User: The target is the TubC N-terminal docking domain-containing protein from a Bacillota bacterium.

Target sequence: MVQLNAEDIIRGLKRLKSLAKQDILISSRAPDPELWLKTATARKEKYEALITLVEEHGVQRAYQIALDDYASLVALVPPDSDGSLTYAKGEEQALEIFFKTLGLNGDTLQDARSNRVEVGGA

Starting nanobody, numbered sequentially along the chain: QVQLQESGGGLVQAGGSLRLSCAASGTPFGFDASGWYRQAPGKERELVASISREGRTYYADSVKGRFTISRDNAKNTVYLQMNSLKPEDTAVYYCAVGFSRSLRREDFFQYWGQGTQVTVSS

The two are predicted to dock like this:
Amino acid sequence: MVQLNAEDIIRGLKRLKSLAKQDILISSRAPDPELWLKTATARKEKYEALITLVEEHGVQRAYQIALDDYASLVALVPPDSDGSLTYAKGEEQALEIFFKTLGLNGDTLQDARSNRVEVGGA
Amino acid sequence: QVQLQESGGGLVQAGGSLRLSCAASGTPFGFDASGWYRQAPGKERELVASISREGRTYYADSVKGRFTISRDNAKNTVYLQMNSLKPEDTAVYYCAVGFSRSLRREDFFQYWGQGTQVTVSS
């Protein structure tokens, strides 16, 4: 995935952000509207952050930051009394989709998960 | 564009207290990690305290028990309550935020404030 240019990545992220915004707009009609709203909102916001990171720091640095965040997210086991686990699930979804669009495979994602204690403990 | 504004610095006598605030603007979704660094004259910048979106915290050993970091997600603001201040706490304090839950690695804080002076007299 190393050779994708920043313009292509940003275009893809903007498309993903638009899909998340659509999911927000229709969330009231979902079987679990609060779940849909919170996870779609988390995805939209993560895509916005990734666009900012690519624009300001380049694709490689944005990817490194995203991997670190993903490892930290899969290590979270908070109570869901304030919806923070639900929000984190949406963030995890967004990162997994982003990595897939970069051509990452299951082995690469498993390697990121295996490093979560080291990254989350820093 | 993301902007950070620190406030709450000033001159205080040893044993006193100050509360620093850092308000973020230019993004509605907040940050995954927020923290405070400080730099005294002639010294390297050091991490003082940091907090994740979920409330996990880190404190430097030199401030444990005296300083408390907190965040208000609704106001997109992070606070540092500094009690039992000592002359060696004298420094410029910088707010820093990032889009990863890495709490201790300076390079995972992408945005920095201009700093606020804290001076503790004996």

Model: All structures and binding effects here are model predictions, so experiments could tell a different story.

User: What does P28V do to the nanobody?

Model: It is predicted to be harmless, with no real gain, so the starting design remains the parent. Neither proline nor valine at this CDR1 position keeps a steady contact with the target, which probably explains the indifference.

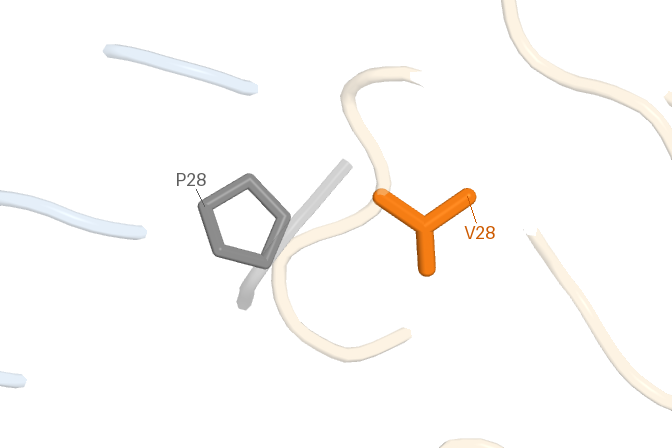
P28V, with the old side chain gray and the new one orange; target residues, blue in close-ups, are too distant to appear here. In every panel, a dashed line is a polar contact in that particular model; a bond that most other predictions lack is treated as absent in the text.

User: What about F29S + R101H?

Model: This variant is a better predicted binder and becomes the parent. In CDR1, Phe29 lies against target Glu45 and Ala49, whereas Ser29 reaches only Glu45. In CDR3, Arg101 forms salt bridges with target Asp69 and Glu91 but sits near the target's positive Lys46. His101 hydrogen-bonds to both acids instead, perhaps satisfying them with less repulsion. Elsewhere, binder Arg56 gains contact with target Leu76, while binder Asp107 loses its salt bridge to target Arg61. The credit cannot be divided between the two changes.

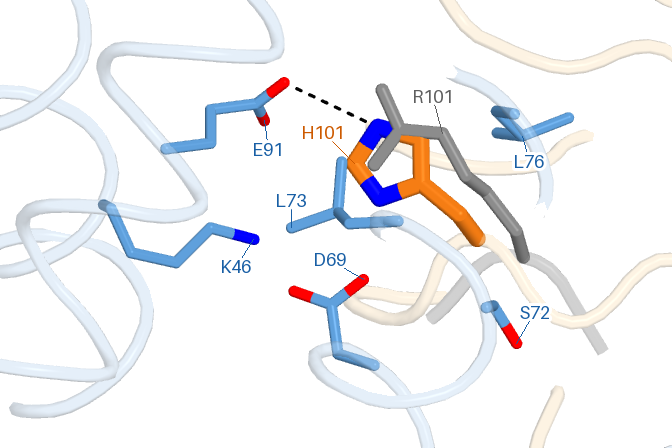
R101H among target Lys46, Asp69, Ser72, Leu73, Leu76 and Glu91.

User: How does R56Q + S100T fare?

Model: It underperforms badly in silico and is dropped. In the parent, CDR2's Arg56 rests on target Leu76, and CDR3's Ser100 hydrogen-bonds to target Asp68 and the backbone of Asp69. The variant has no reliable bound structure, so its contacts are unknown. Threonine keeps a hydroxyl, but its extra methyl may crowd the target helix; losing Arg56 could also matter.

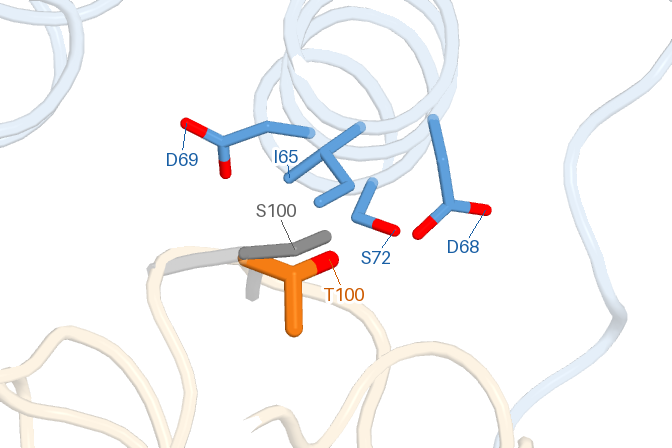
S100T beside target Ile65, Asp68, Asp69 and Ser72.

User: And R56D + S100E at the same positions?

Model: The pair is predicted to weaken binding greatly, so the parent stays. No trustworthy complex emerges. Glutamate would put a longer, negative side chain where binder Ser100 meets target Asp68 and Asp69, plausibly adding repulsion to crowding. Aspartate may also be too short to replace binder Arg56 against target Leu76.

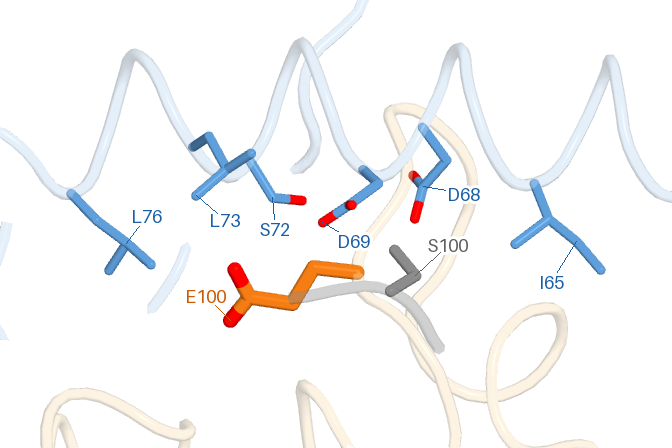
S100E with target Asp68, Asp69 and their neighbours.

User: What happens with F108M?

Model: It is predicted to strengthen binding greatly, and joins F29S + R101H in the new parent. Both phenylalanine and methionine at this CDR3 position lie against target Ile65 and Asp68, so the contacts alone do not explain the gain. A flexible hydrophobic chain may simply fit this helix surface better than a rigid ring.

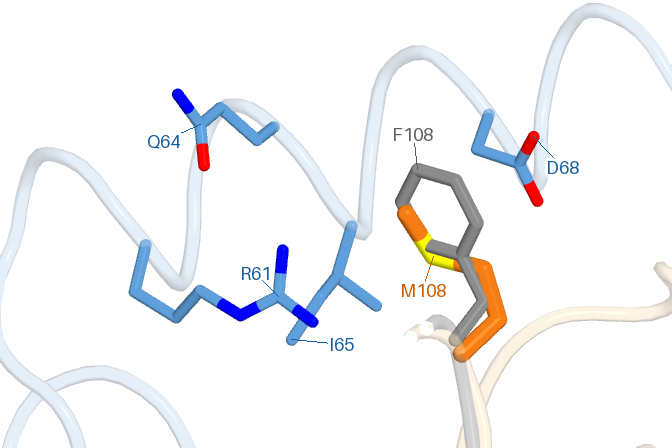
F108M next to target Arg61, Gln64, Ile65 and Asp68.

User: How about Q110Y?

Model: That change is predicted to be very harmful and is not kept. CDR3's Gln110 nestles against target Leu53, His57 and Ile65, and with tyrosine the nanobody cannot be placed with confidence. The loss belongs to this one change, possibly because the ring is too bulky for the space.

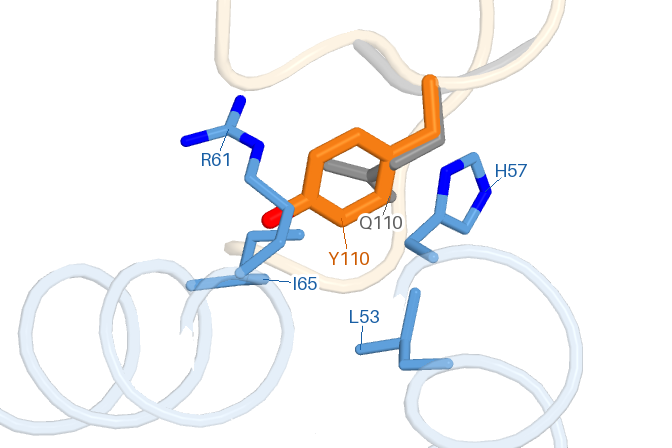
Q110Y with target Leu53, His57, Arg61 and Ile65.

User: What does R53L do?

Model: It makes a much poorer predicted binder, so Arg53 stays. In the parent, this CDR2 arginine leans on target Tyr87 and forms a salt bridge with target Glu91. The variant's binding geometry is uncertain, but leucine is shorter and uncharged, suggesting that the site needs arginine's reach, its charge or both.

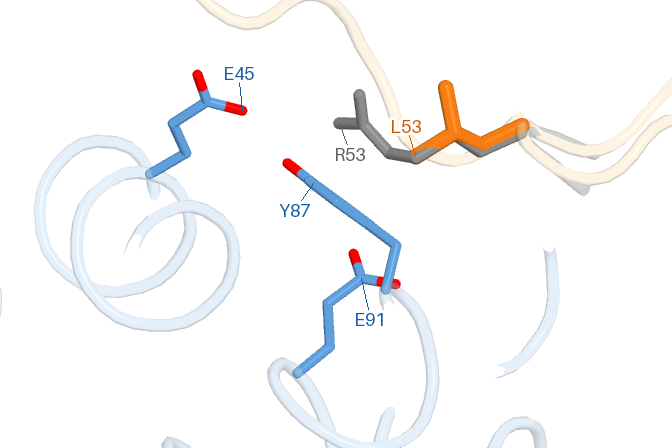
R53L near target Glu45, Tyr87 and Glu91.

User: What comes of E54F + Y111N?

Model: This variant underperforms the parent in silico and is set aside. CDR2's Glu54 touches target Leu76, whereas Phe54 lies against target Ser84, Tyr87 and Ala88. CDR3's Tyr111 rests on target Glu56 and hydrogen-bonds to it, while Asn111 finds no lasting partner. Binder Arg53 also loses its salt bridge to target Glu91, and binder Ser102 bonds to target Ser72 through its backbone instead of its side chain. The new aromatic packing apparently fails to offset the losses, though either change could be responsible.

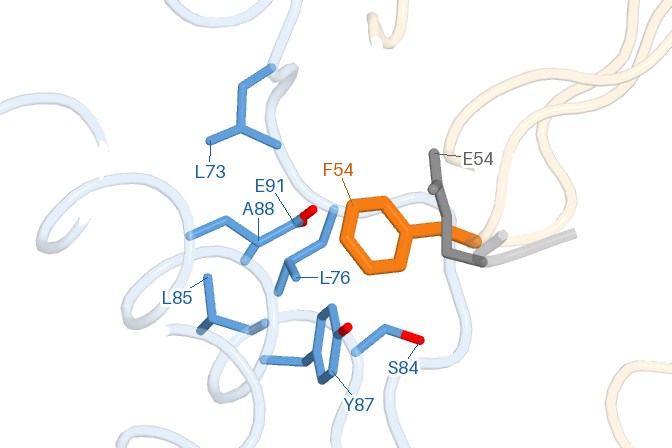
E54F with target residues including Leu76, Ser84, Tyr87 and Ala88.

User: And R56F + S100V?

Model: Binding is predicted to weaken sharply, leaving the parent unchanged. There is no dependable complex to inspect. Valine lacks the hydroxyl that binder Ser100 offers target Asp68 and Asp69, and phenylalanine may not reproduce binder Arg56's contact with target Leu76. Their effects cannot be separated.

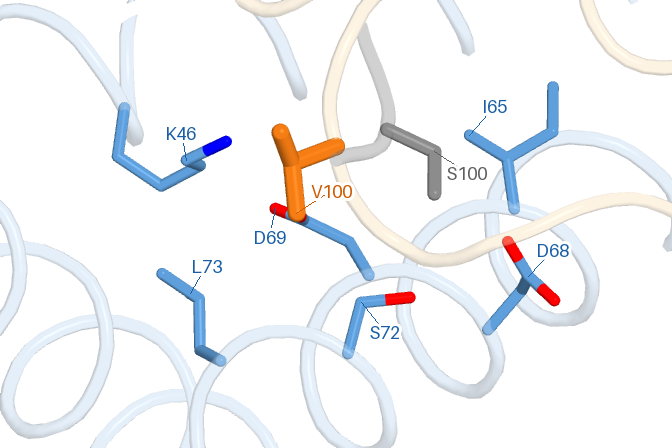
S100V beside target Ile65, Asp68, Asp69 and Ser72, among others.

User: How does S100R + S102G compare?

Model: It is a far poorer predicted binder and is discarded. The parent's two CDR3 serines both hydrogen-bond to target Asp68, with Ser102 also bonding to target Ser72. The variant removes both hydroxyls and settles into no convincing position. Arginine might seem suited to an acidic patch, but close fit may matter more here than charge.

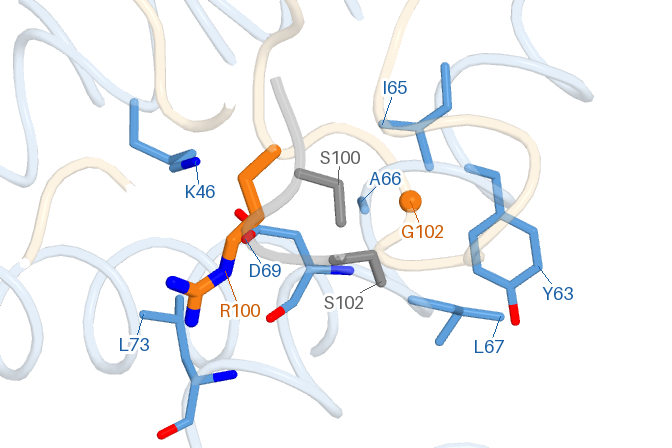
S100R + S102G with target residues including Lys46, Ile65, Asp69 and Leu73.

User: What is the effect of D32R + H101K?

Model: Together they are predicted to be very harmful, and neither is kept. CDR1's Asp32 forms a salt bridge with target Lys46, while binder His101 bonds to target Asp69 and Glu91 and touches Leu73. The new contacts cannot be read reliably, but two positive side chains near target Lys46 could be repelled despite the neighbouring acids.

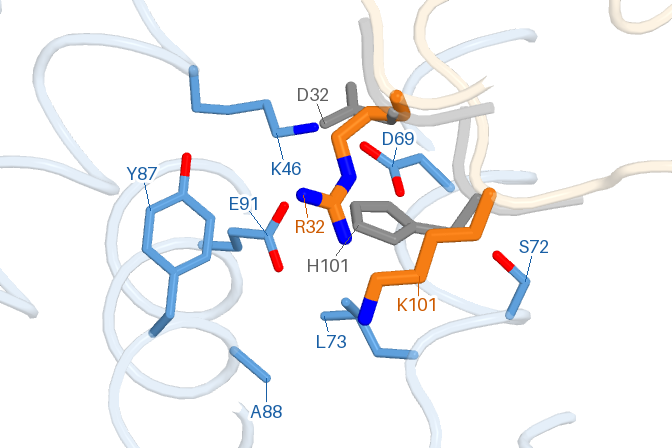
D32R + H101K around target Lys46, Asp69, Leu73 and Glu91.

User: What about P28Y + S100R?

Model: In silico it underperforms by a wide margin, so the parent stands. Binder Pro28 only grazes target Glu48, whereas binder Ser100 is bonded to target Asp68 and Asp69. The variant has no credible bound arrangement. Since Val28 is tolerated in the starting design, suspicion falls on Arg100, although the bulky Tyr28 is not cleared.

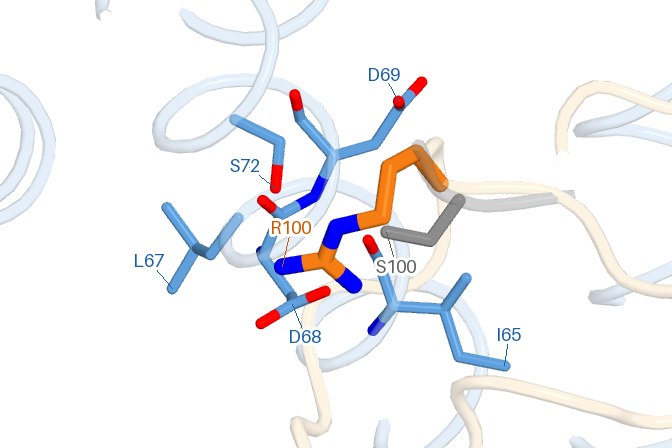
S100R near target Ile65, Leu67, Asp68, Asp69 and Ser72.

User: How does D32S + D107E turn out?

Model: It is predicted to be harmless but no improvement, so it is not carried forward. Binder Ser32 replaces the salt bridge to target Lys46 with a hydrogen bond and removes a negative charge near target Asp69 and Glu91, effects that may cancel. The backbone of binder Phe99 also gains a bond to target Lys46. Binder position 107 bonds to target Arg61 through its backbone, which either acid can supply.

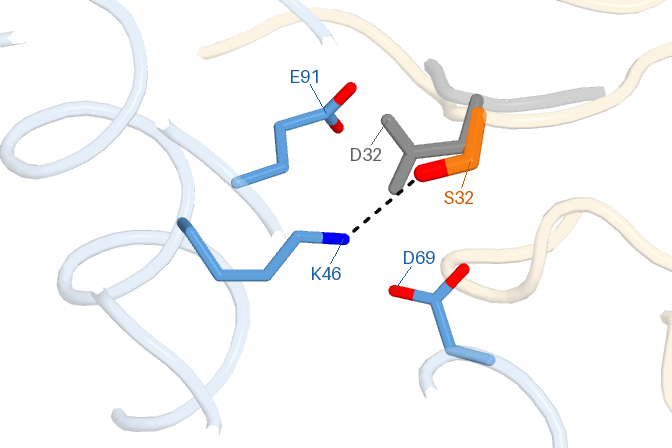
D32S with target Lys46, Asp69 and Glu91.

User: And M108K?

Model: Lysine is predicted to weaken binding severely, so Met108 stays. Binder Lys108 gains a salt bridge with target Asp68 but gives up methionine's contact with target Ile65. Binder Ser100 also loses its hydrogen bonds to target Asp68 and Asp69, and binder Glu54 leaves target Leu76. A new salt bridge seems poor compensation for lost hydrophobic packing and a disturbed hydrogen-bond network.

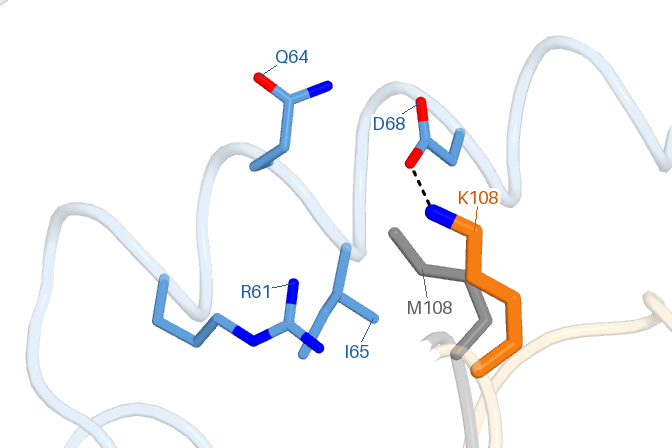
M108K next to target Arg61, Gln64, Ile65 and Asp68.

User: What does H101L + Q110M give?

Model: It gives a much poorer predicted binder, which is dropped. Its placement on the target is unresolved. Leucine cannot make binder His101's side-chain hydrogen bonds to target Asp69 and Glu91, and methionine may fit differently from binder Gln110 against target Leu53, His57 and Ile65. Either could account for the loss.

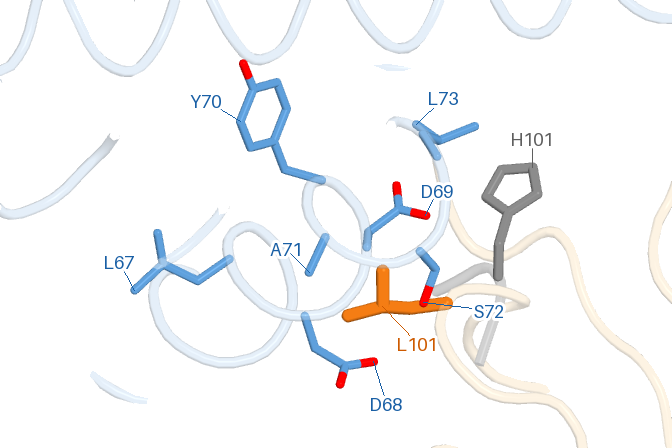
H101L alongside the target stretch from Leu67 to Leu73.

User: How about S100H + H101N?

Model: This pair is predicted to be highly harmful, and the parent is retained. Both new side chains can hydrogen-bond, yet no well-defined complex results. Histidine may be too large for binder Ser100's place at target Asp68 and Asp69, and asparagine too short to link target Asp69 and Glu91 as binder His101 does.

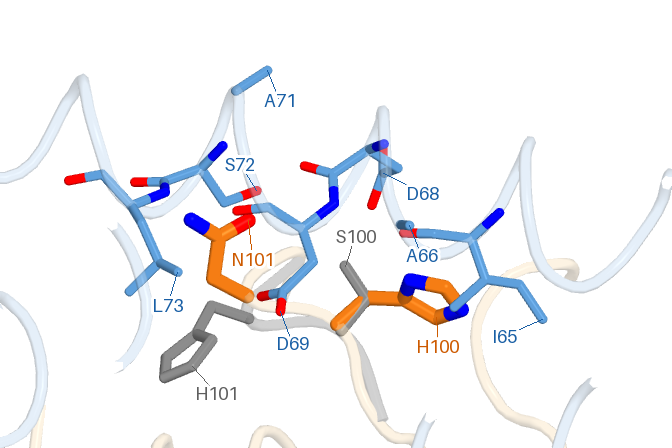
S100H + H101N with target residues including Asp68, Asp69, Ser72 and Leu73.

User: What happens with H101R + M108F?

Model: Restoring these starting residues underperforms heavily in silico, so neither returns. Binder Arg101 regains salt bridges to target Asp69 and Glu91, along with its proximity to target Lys46. Binder Asp107 recovers its bridge to target Arg61, but binder Ser102 loses its hydrogen bonds, Arg56 leaves target Leu76, and binder Glu54 approaches the target's like-charged Glu91. Binder Phe108 touches the same residues as methionine. Given the large effect of F108M alone, reversing it could explain much of the decline, leaving arginine's share uncertain.

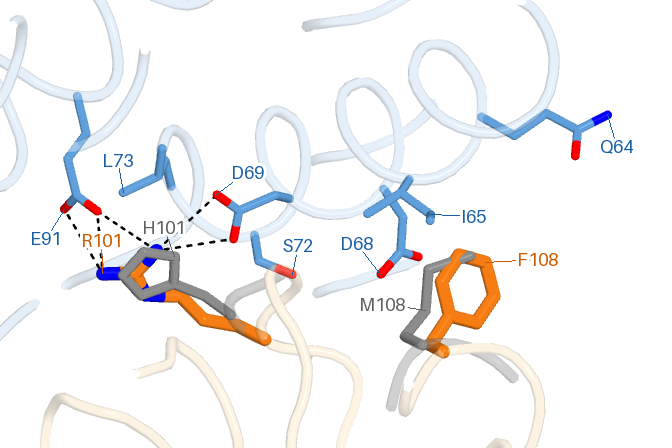
H101R + M108F with target residues including Ile65, Asp68, Asp69 and Glu91.

User: Which design is best overall?

Model: The nanobody carrying F29S + R101H + F108M is a far better predicted binder than the start, and its interface is modelled with confidence.

Final sequence: QVQLQESGGGLVQAGGSLRLSCAASGTPSGFDASGWYRQAPGKERELVASISREGRTYYADSVKGRFTISRDNAKNTVYLQMNSLKPEDTAVYYCAVGFSHSLRREDMFQYWGQGTQVTVSS

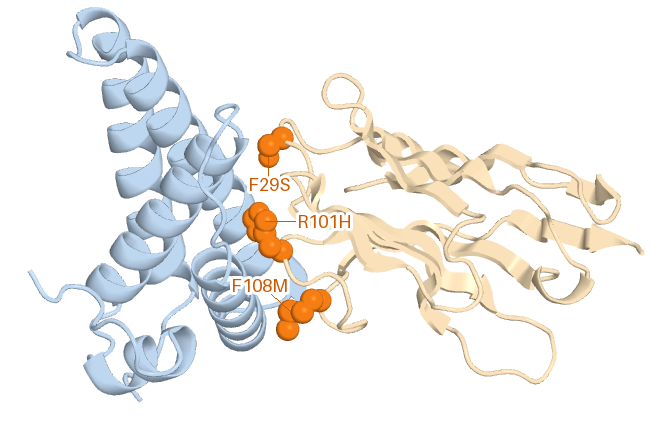
The whole final complex, with the target pale blue, the binder pale orange and the F29S + R101H + F108M side chains as orange spheres.

User: What does this target want from a binder?

Model: The predictions favor a CDR3 fitted closely to the target helix bearing Ile65, Asp68, Asp69 and Ser72. The clearest preference is at binder position 108, where flexible, hydrophobic methionine far outperforms phenylalanine and lysine. Small hydroxyl side chains at binder positions 100 and 102, with histidine at 101, supply the hydrogen bonds. Every variant replacing Ser100 fares much worse, although each also carries a second change.

Around that core, the predictions favor binder Arg53 against target Tyr87 and Glu91, and binder Gln110 against target Leu53, His57 and Ile65. Supporting contacts include binder Phe99 on target Ala49, Thr52 and Leu53, binder Arg105 paired with target Asp68, and binder Tyr111 on target Glu56. P28V and D32S + D107E show some room for variation.

They argue against leucine at binder position 53, tyrosine at 110, and probably anything larger than serine at 100 or extra positive charge near target Lys46. Although this surface is acidic, the predictions favor snug packing and intact hydrogen bonds over simply adding salt bridges.